User: The target is a thioredoxin-like fold domain-containing protein.

Target sequence: MSKEVWIIGVDPPCPRCALTRQRVERISKEMSVPLNIRHMIYSDLEAQAFAKSLGKETGTAKHVADKTGIHVDWDHVHAVVANPPSRPEDFDEIDGIARQWSPEMDEAIRHCQQKADSVGILMTPILVVDGQVKHHGSVPSLEQLRSWLV

Starting minibinder: SKNPNDSPELRRKKAEVKREIRQLKREAKEPETRATLEKYERRVDDLPDGHEAFMTLEYLKAVLREFKERRAAQ

Modelled complex:
Amino acid sequence: MSKEVWIIGVDPPCPRCALTRQRVERISKEMSVPLNIRHMIYSDLEAQAFAKSLGKETGTAKHVADKTGIHVDWDHVHAVVANPPSRPEDFDEIDGIARQWSPEMDEAIRHCQQKADSVGILMTPILVVDGQVKHHGSVPSLEQLRSWLV
Amino acid sequence: SKNPNDSPELRRKKAEVKREIRQLKREAKEPETRATLEKYERRVDDLPDGHEAFMTLEYLKAVLREFKERRAAQ
């Protein structure tokens, strides 16, 4: 039986959600038994119900920042997206807005990611495999994704 | 623009993106594609002035580019 994989993000997709989705889809195509992938939005009722069953809610980095009082320099985040300082290792394999991701984008909101669990938020992008949250709040590496999915 | 509090820059960007959405809606063959574009048009109308709105419009423009590229390839 193929694994059930949910990727819960934002619409329209930001670079972080887009890259996560593309990496998972690409890994699935390499597998002999492909994944059963669902792409969802954090505000979808089903995504919210899943998070609620764990005593949590879905949200973005902004939702975490608002709830924790963490200051995020959003002008800096925008600048990093507009002119990424570095490229992911799989740059030639990705397209569209995902190419505007960099490790610096995730680093700019790392404090939110670190505190998301403490305020009961699964922070986008959220990766769920067979009903278990494997990761949330940053773009997982290819190595991490293969360890959870293959 | 439906929101009189929008800055001139935001009004201009919203209008630009809405024109692209409307063009793609006129060309769309599939009902699902039209429904998605209608959703995005409403999203643009509802964006409040601020940095988040400009980021959202930037991401949406990238999505619209993908729609155009996929159609050109067909």

All structures and outcomes here are computed, not measured.

If the binder gets R43E, E58R and Y59R, is it predicted to be stronger or weaker?

Model: Much weaker, with no reliable pose. Y59, on binder helix 3, originally rests against target P12, P13, C14, P15 and I97, a largely nonpolar patch that probably suits a ring better than a charged arginine. R43E also puts an acid near target D11. The starting design remains the baseline.

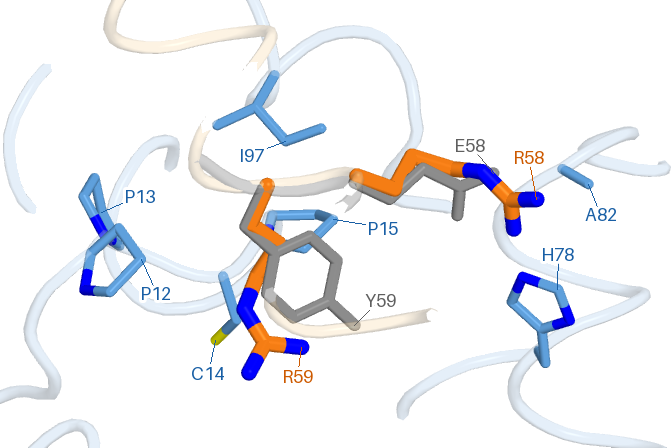
Y59R and E58R are overlaid on the earlier pose near target P12 to P15, H78 and I97, with old side chains gray, new ones orange and target residues blue. In every panel, a dashed line is a polar contact in that particular model; the text goes by what most predictions agree on, which may be fewer bonds.

User: I'm curious whether R43Q, D45Y and E52D leave the target more firmly bound in the model.

Model: No, far less firmly, and the binder's placement becomes uncertain. In the baseline, binder E52 leans on target K62, binder R43 grazes target D11, and binder D45 has no steady partner. Shortening one side chain and neutralizing another may both cost something.

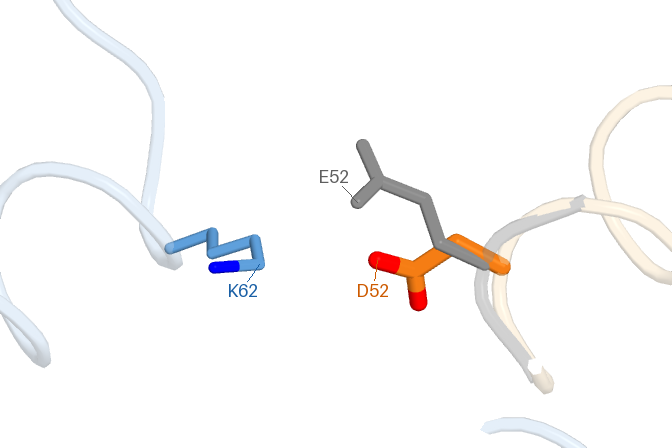
E52D is overlaid on the earlier pose beside target K62.

User: I'm deciding whether to order Y40M, E58K and L60T together. Is binding expected to be better or worse?

Model: Far worse, without a dependable pose. Y40, on binder helix 2, hydrogen-bonds to target D11 and joins binder L60 against target P12. Methionine lacks the hydroxyl and threonine is shorter than leucine, which plausibly undermines this cluster.

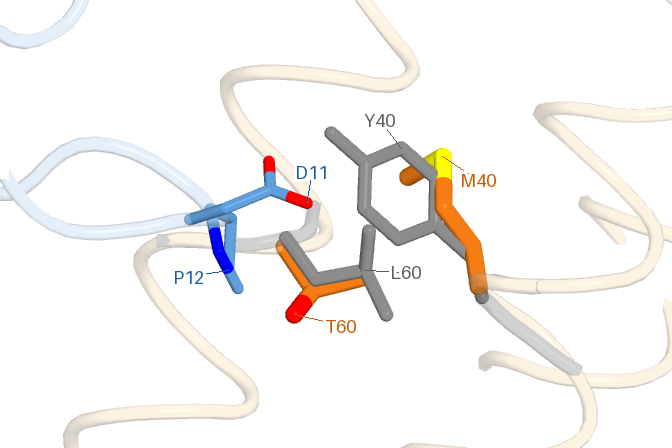
Y40M and L60T appear on the earlier pose with target D11 and P12.

User: What do Y40F, Y59L and V63T do to the predicted strength of the complex?

Model: They weaken it greatly, and no clear pose emerges. Y40F keeps the ring but cannot donate tyrosine's hydrogen bond to target D11. Y59L and V63T offer less nonpolar surface around target P13. Any of these could contribute.

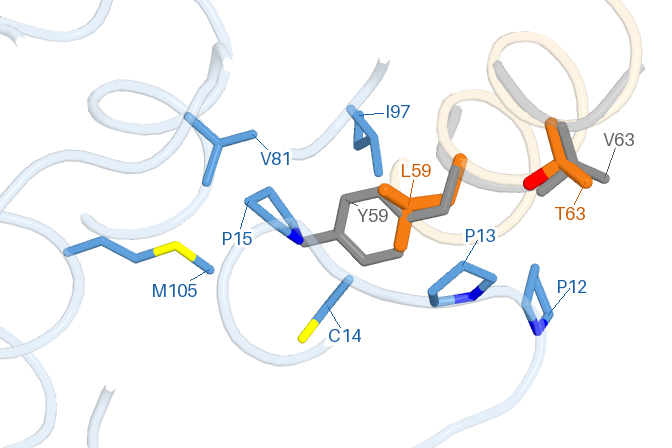
Y59L and V63T are set on the earlier pose near target P12 to P15 and I97.

User: I need at least the baseline's predicted binding. Does a variant with E58Y, Y59V and E66Y clear that bar?

Model: No, it falls far short, with its placement unresolved. Binder E58 and E66 only brush target H78 and G96 beforehand, so the likelier cost is a small valine replacing the broad ring of Y59.

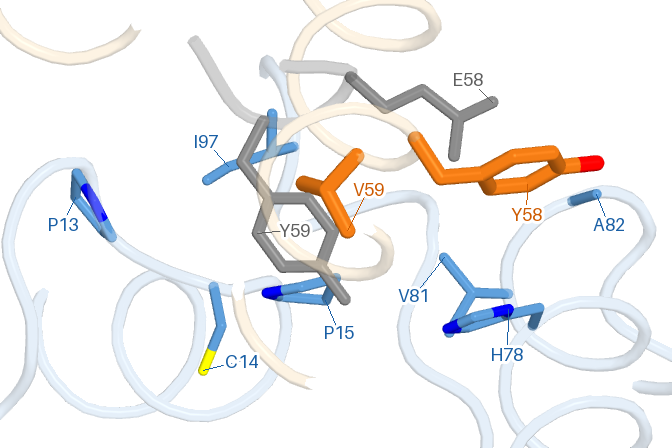
Y59V and E58Y are shown with target P13 to P15, H78, V81 and I97.

User: Is the T56I, Y59H and V63I variant a stronger binder in the predictions?

Model: No, much weaker, and it lacks a trustworthy pose. The original three residues cover the target stretch from P12 to P15. Histidine keeps a ring, but perhaps one too small and polar for these prolines.

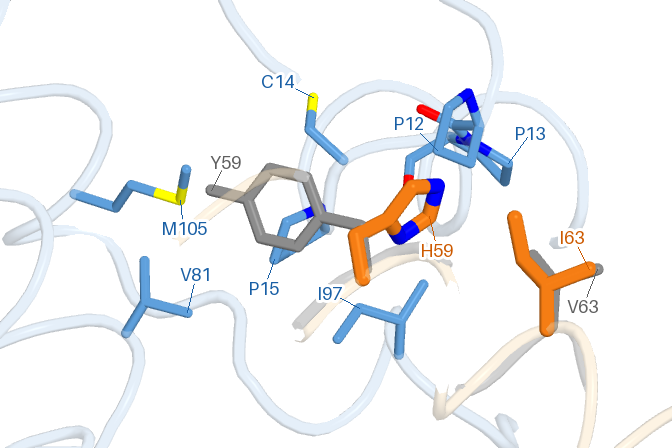
Y59H and V63I are overlaid on the earlier pose near target P12 to P15 and I97.

User: With E52R, E58K and V63I, would you expect a stronger or weaker binder?

Model: Much weaker, with no settled placement. Binder E52 lies against target K62, so arginine there could repel the lysine. V63I also adds bulk beside target P13, though its effect cannot be separated.

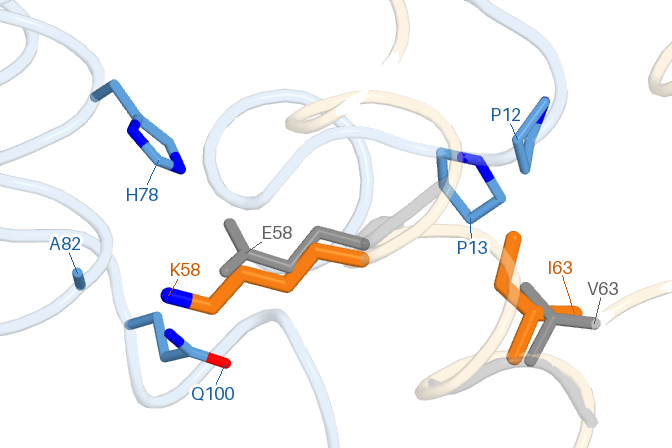
V63I and E58K appear on the earlier pose with target P12, P13, H78 and A82.

User: Do Y40T, R43A and M55Q give a firmer modelled hold on the target?

Model: No, a far looser one, and the pose is uncertain. Y40T and R43A shorten two side chains facing target D11. M55Q makes the residue against target V77 and H78 polar, so two separate patches may suffer.

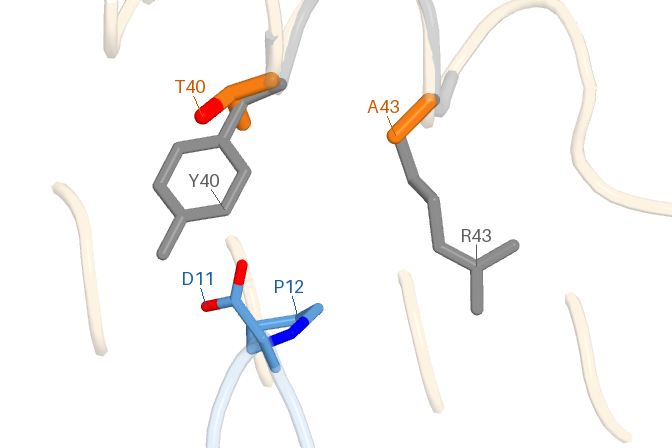
Y40T and R43A are set on the earlier pose beside target D11 and P12.

User: Before I order M55W with E58K, is its predicted binding better or worse?

Model: Worse, without a reliable pose. Rigid tryptophan may not fit where the binder's flexible M55 meets target V77 and H78, but the new lysine near that histidine could also be responsible.

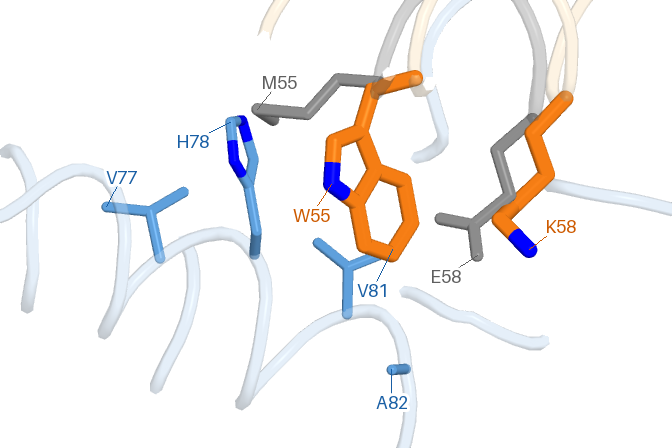
M55W and E58K are shown with target V77, H78, V81 and A82.

User: What do E52D and E66Q do to the modelled complex?

Model: They weaken it. Binder D52 still meets target K62, but binder Q66 loses the faint contact with target G96. Elsewhere, the hydrogen bond from binder H51 to target D75 disappears, which may account for some of the drop.

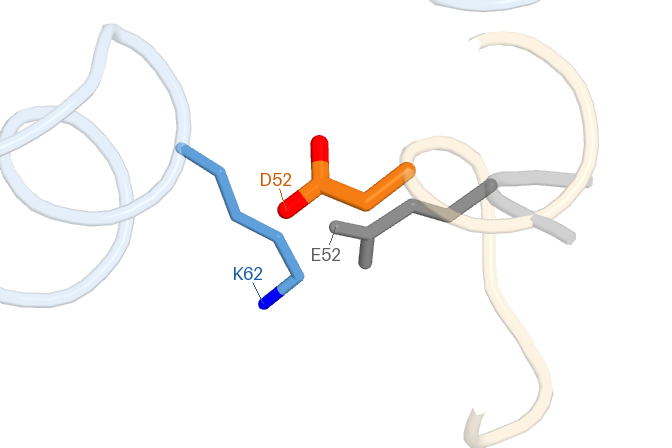
E52D is shown beside target K62.

User: Does K39Y with H51Q at least match the baseline's computed binding?

Model: No, it falls far below, with no clear placement. Tyrosine cannot keep the salt bridge from binder K39 to target D11. Binder H51 sits against target W74 and hydrogen-bonds to target D75, a combination glutamine may not reproduce.

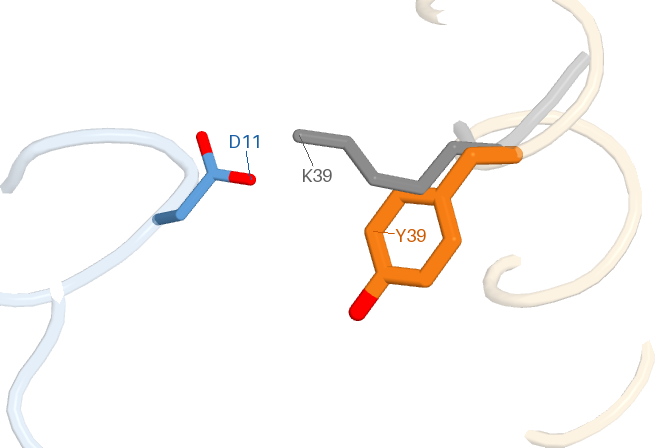
K39Y is overlaid on the earlier pose beside target D11.

User: Is the D46K variant predicted to bind more strongly?

Model: No, far more weakly, and its pose is unreliable. D46, on binder helix 2, has no steady target contact, so contacts don't explain this. That argues for caution in blaming particular contacts for the other lost poses.

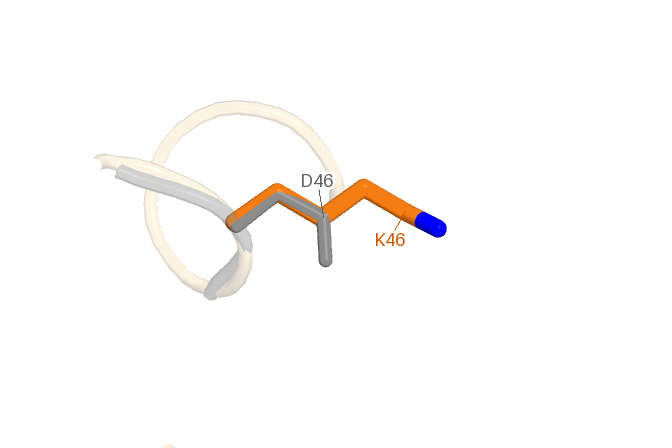
D46K appears on the earlier pose, with no target residue close enough to draw.

User: If R43E, T56F and Y59L are made, would you expect a stronger or weaker binder?

Model: Much weaker, with no convincing pose. Binder E43 could repel target D11, and phenylalanine may crowd target P12 where the smaller T56 fits. Leucine probably covers less of the target's proline patch than binder Y59 does. The baseline is still the starting design.

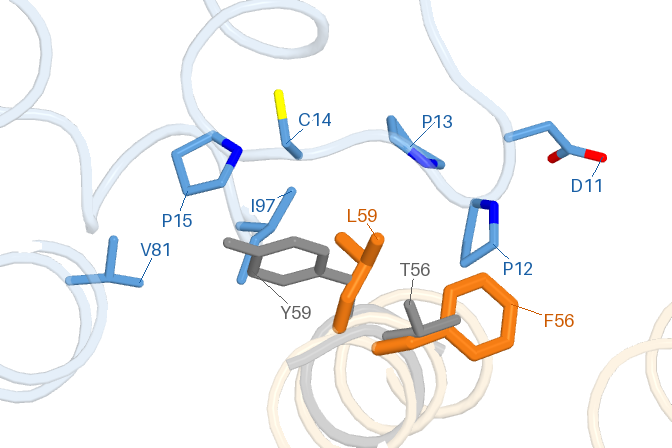
Y59L and T56F are overlaid on the earlier pose near target D11 to P15, V81 and I97.

User: Does E58M alone leave the target more firmly bound in the model?

Model: Yes, far more firmly. The glutamate on binder helix 3 only skims target H78, whereas methionine lies along H78, V81 and A82 of a target helix. A flexible, uncharged chain seems to suit this mostly nonpolar surface. As the sole replacement, E58M earns the credit, and it enters the baseline.

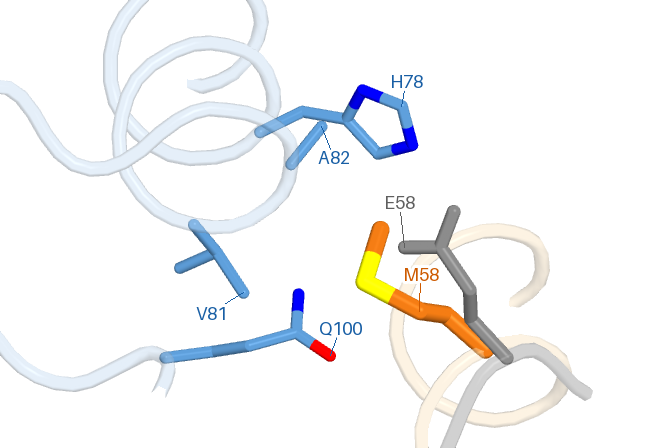
E58M is shown with target H78, V81, A82 and Q100.

User: I'm considering ordering P4A, L47E and E52Q on top of that. Is predicted binding better or worse?

Model: Better, and all three join the baseline. Binder loop positions 4 and 47 have no lasting target contact before or after. Position 52 leaves target K62 and, as glutamine, just reaches target D11 and P12.

The pose shifts too. Binder R43 takes over from K39 in the salt bridge with target D11, binder D49 meets target K62, and binder H51 hydrogen-bonds to target H78, while binder M55 and M58 come away from that histidine. The new contacts may outweigh the lost ones, but no single replacement can be credited.

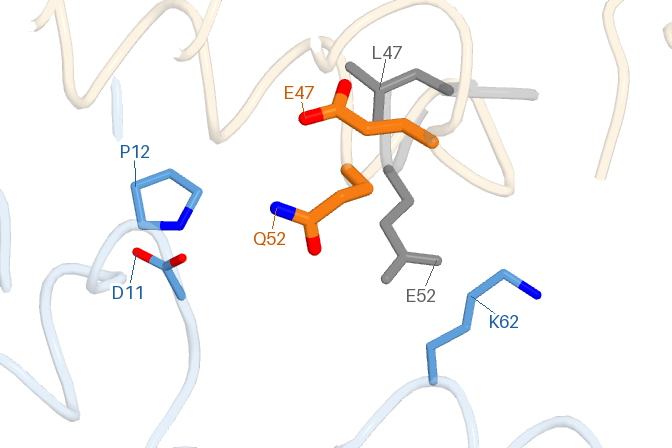
E52Q and L47E are shown with target D11, P12 and K62.

User: What does A53Q do to the computed strength of the complex?

Model: It weakens it, so alanine stays. Neither residue at this spot on binder helix 3 consistently touches the target, yet binder Y40 loses its packing against target D11. The larger side chain may disturb the interface indirectly.

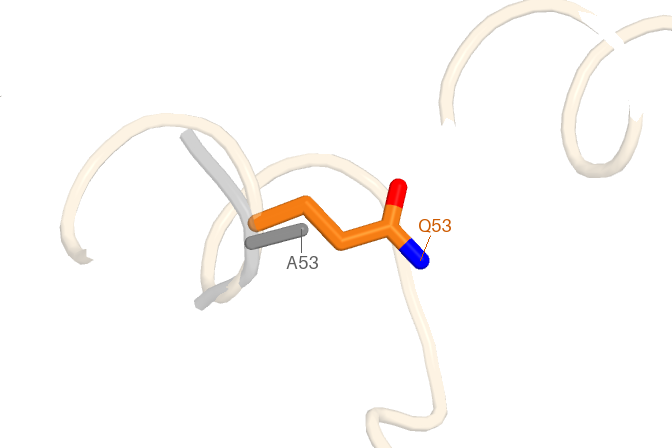
A53Q is shown with no target residue near enough to draw.

User: I need to keep the baseline's predicted binding. Does F54V with E66P manage that?

Model: No, it falls short. Binder position 54 touches target H78 with either side chain. E66P removes an acid from beside the like-charged target D95, but gives up that contact altogether. Binder M58 regains target H78 and loses A82, while binder A62 loses its contact with target G96 and binder R65 its hydrogen bond to that glycine's backbone. Proline may distort this end of helix 3, though F54V could share the blame.

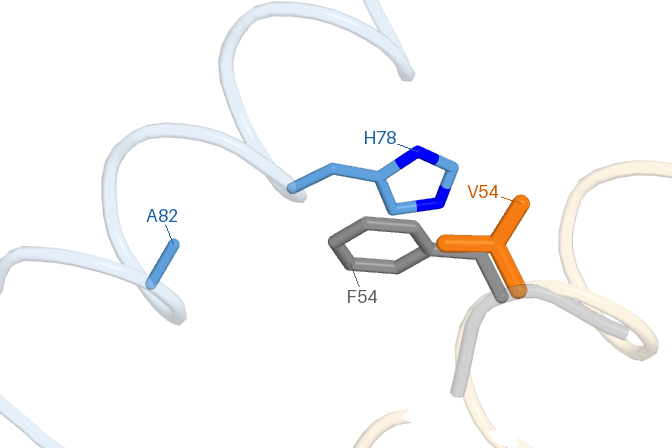
F54V is shown with target H78 and A82.

User: Is the variant with L37I and G50Y a stronger binder in the predictions?

Model: Yes, stronger, and both replacements are carried forward. Glycine at the start of binder helix 3 hardly reaches target H78, whereas tyrosine supplies a ring that settles against it. Position 37, on binder helix 2, has no regular target partner either way. G50Y is the likelier cause, although no variant isolates it.

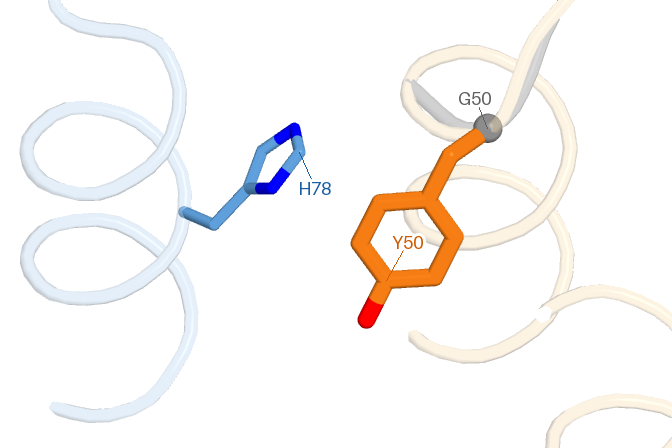
G50Y is shown beside target H78.

User: With N5G and T36K, would you expect stronger or weaker binding?

Model: Neither; it is comparable to the baseline, which stays unchanged. Position 5 lies in a binder loop and position 36 on helix 2. Neither engages the target steadily before or after, which fits the neutral result.

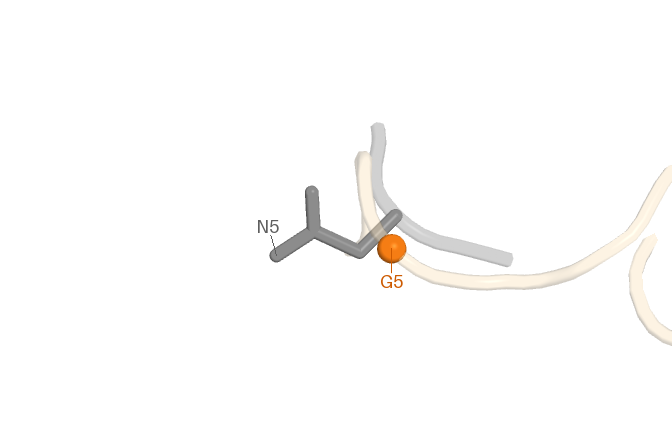
N5G is shown with no target residue within drawing range.

User: Which design comes out best overall, and what does this target want from a binder?

Model: The best carries P4A, L37I, L47E, G50Y, E52Q and E58M. It is predicted to bind far better than the start, with a confidently modelled interface.

Final sequence: SKNANDSPELRRKKAEVKREIRQLKREAKEPETRATIEKYERRVDDEPDYHQAFMTLMYLKAVLREFKERRAAQ

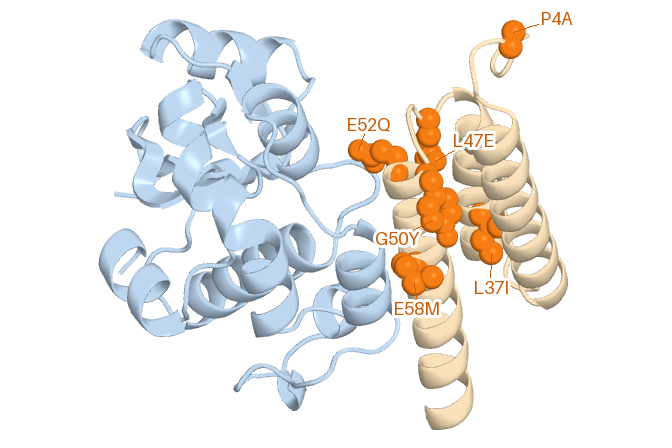
The whole final complex is shown with the target pale blue, the binder pale orange and the side chains that differ from the start as orange spheres.

The predictions favor nonpolar coverage from binder helix 3. The clearest case is a flexible, uncharged methionine at 58, against target V81 and A82. Beside it, binder M55 meets target P15 and V81, and the broad ring of binder Y59 covers target P12, P13 and I97. The rings of binder Y50, H51 and F54 gather around target H78, with H51 also hydrogen-bonding to it and touching target W74.

Around that core, the predictions favor matched polar partners. Binder Y40 offers a hydrogen bond and R43 a positive charge to target D11, while the acidic binder D49 pairs with target K62. The small binder A62 fits against target G96 and I97, and binder R65 hydrogen-bonds to target Q100 and the backbone of G96.

They argue against replacing binder Y40 or Y59, putting an acid at 43, making 55 bulky or polar, or placing proline at 66, though each of those changes comes with other replacements. D46K and A53Q each lower predicted binding alone, so even positions without a direct target contact need care.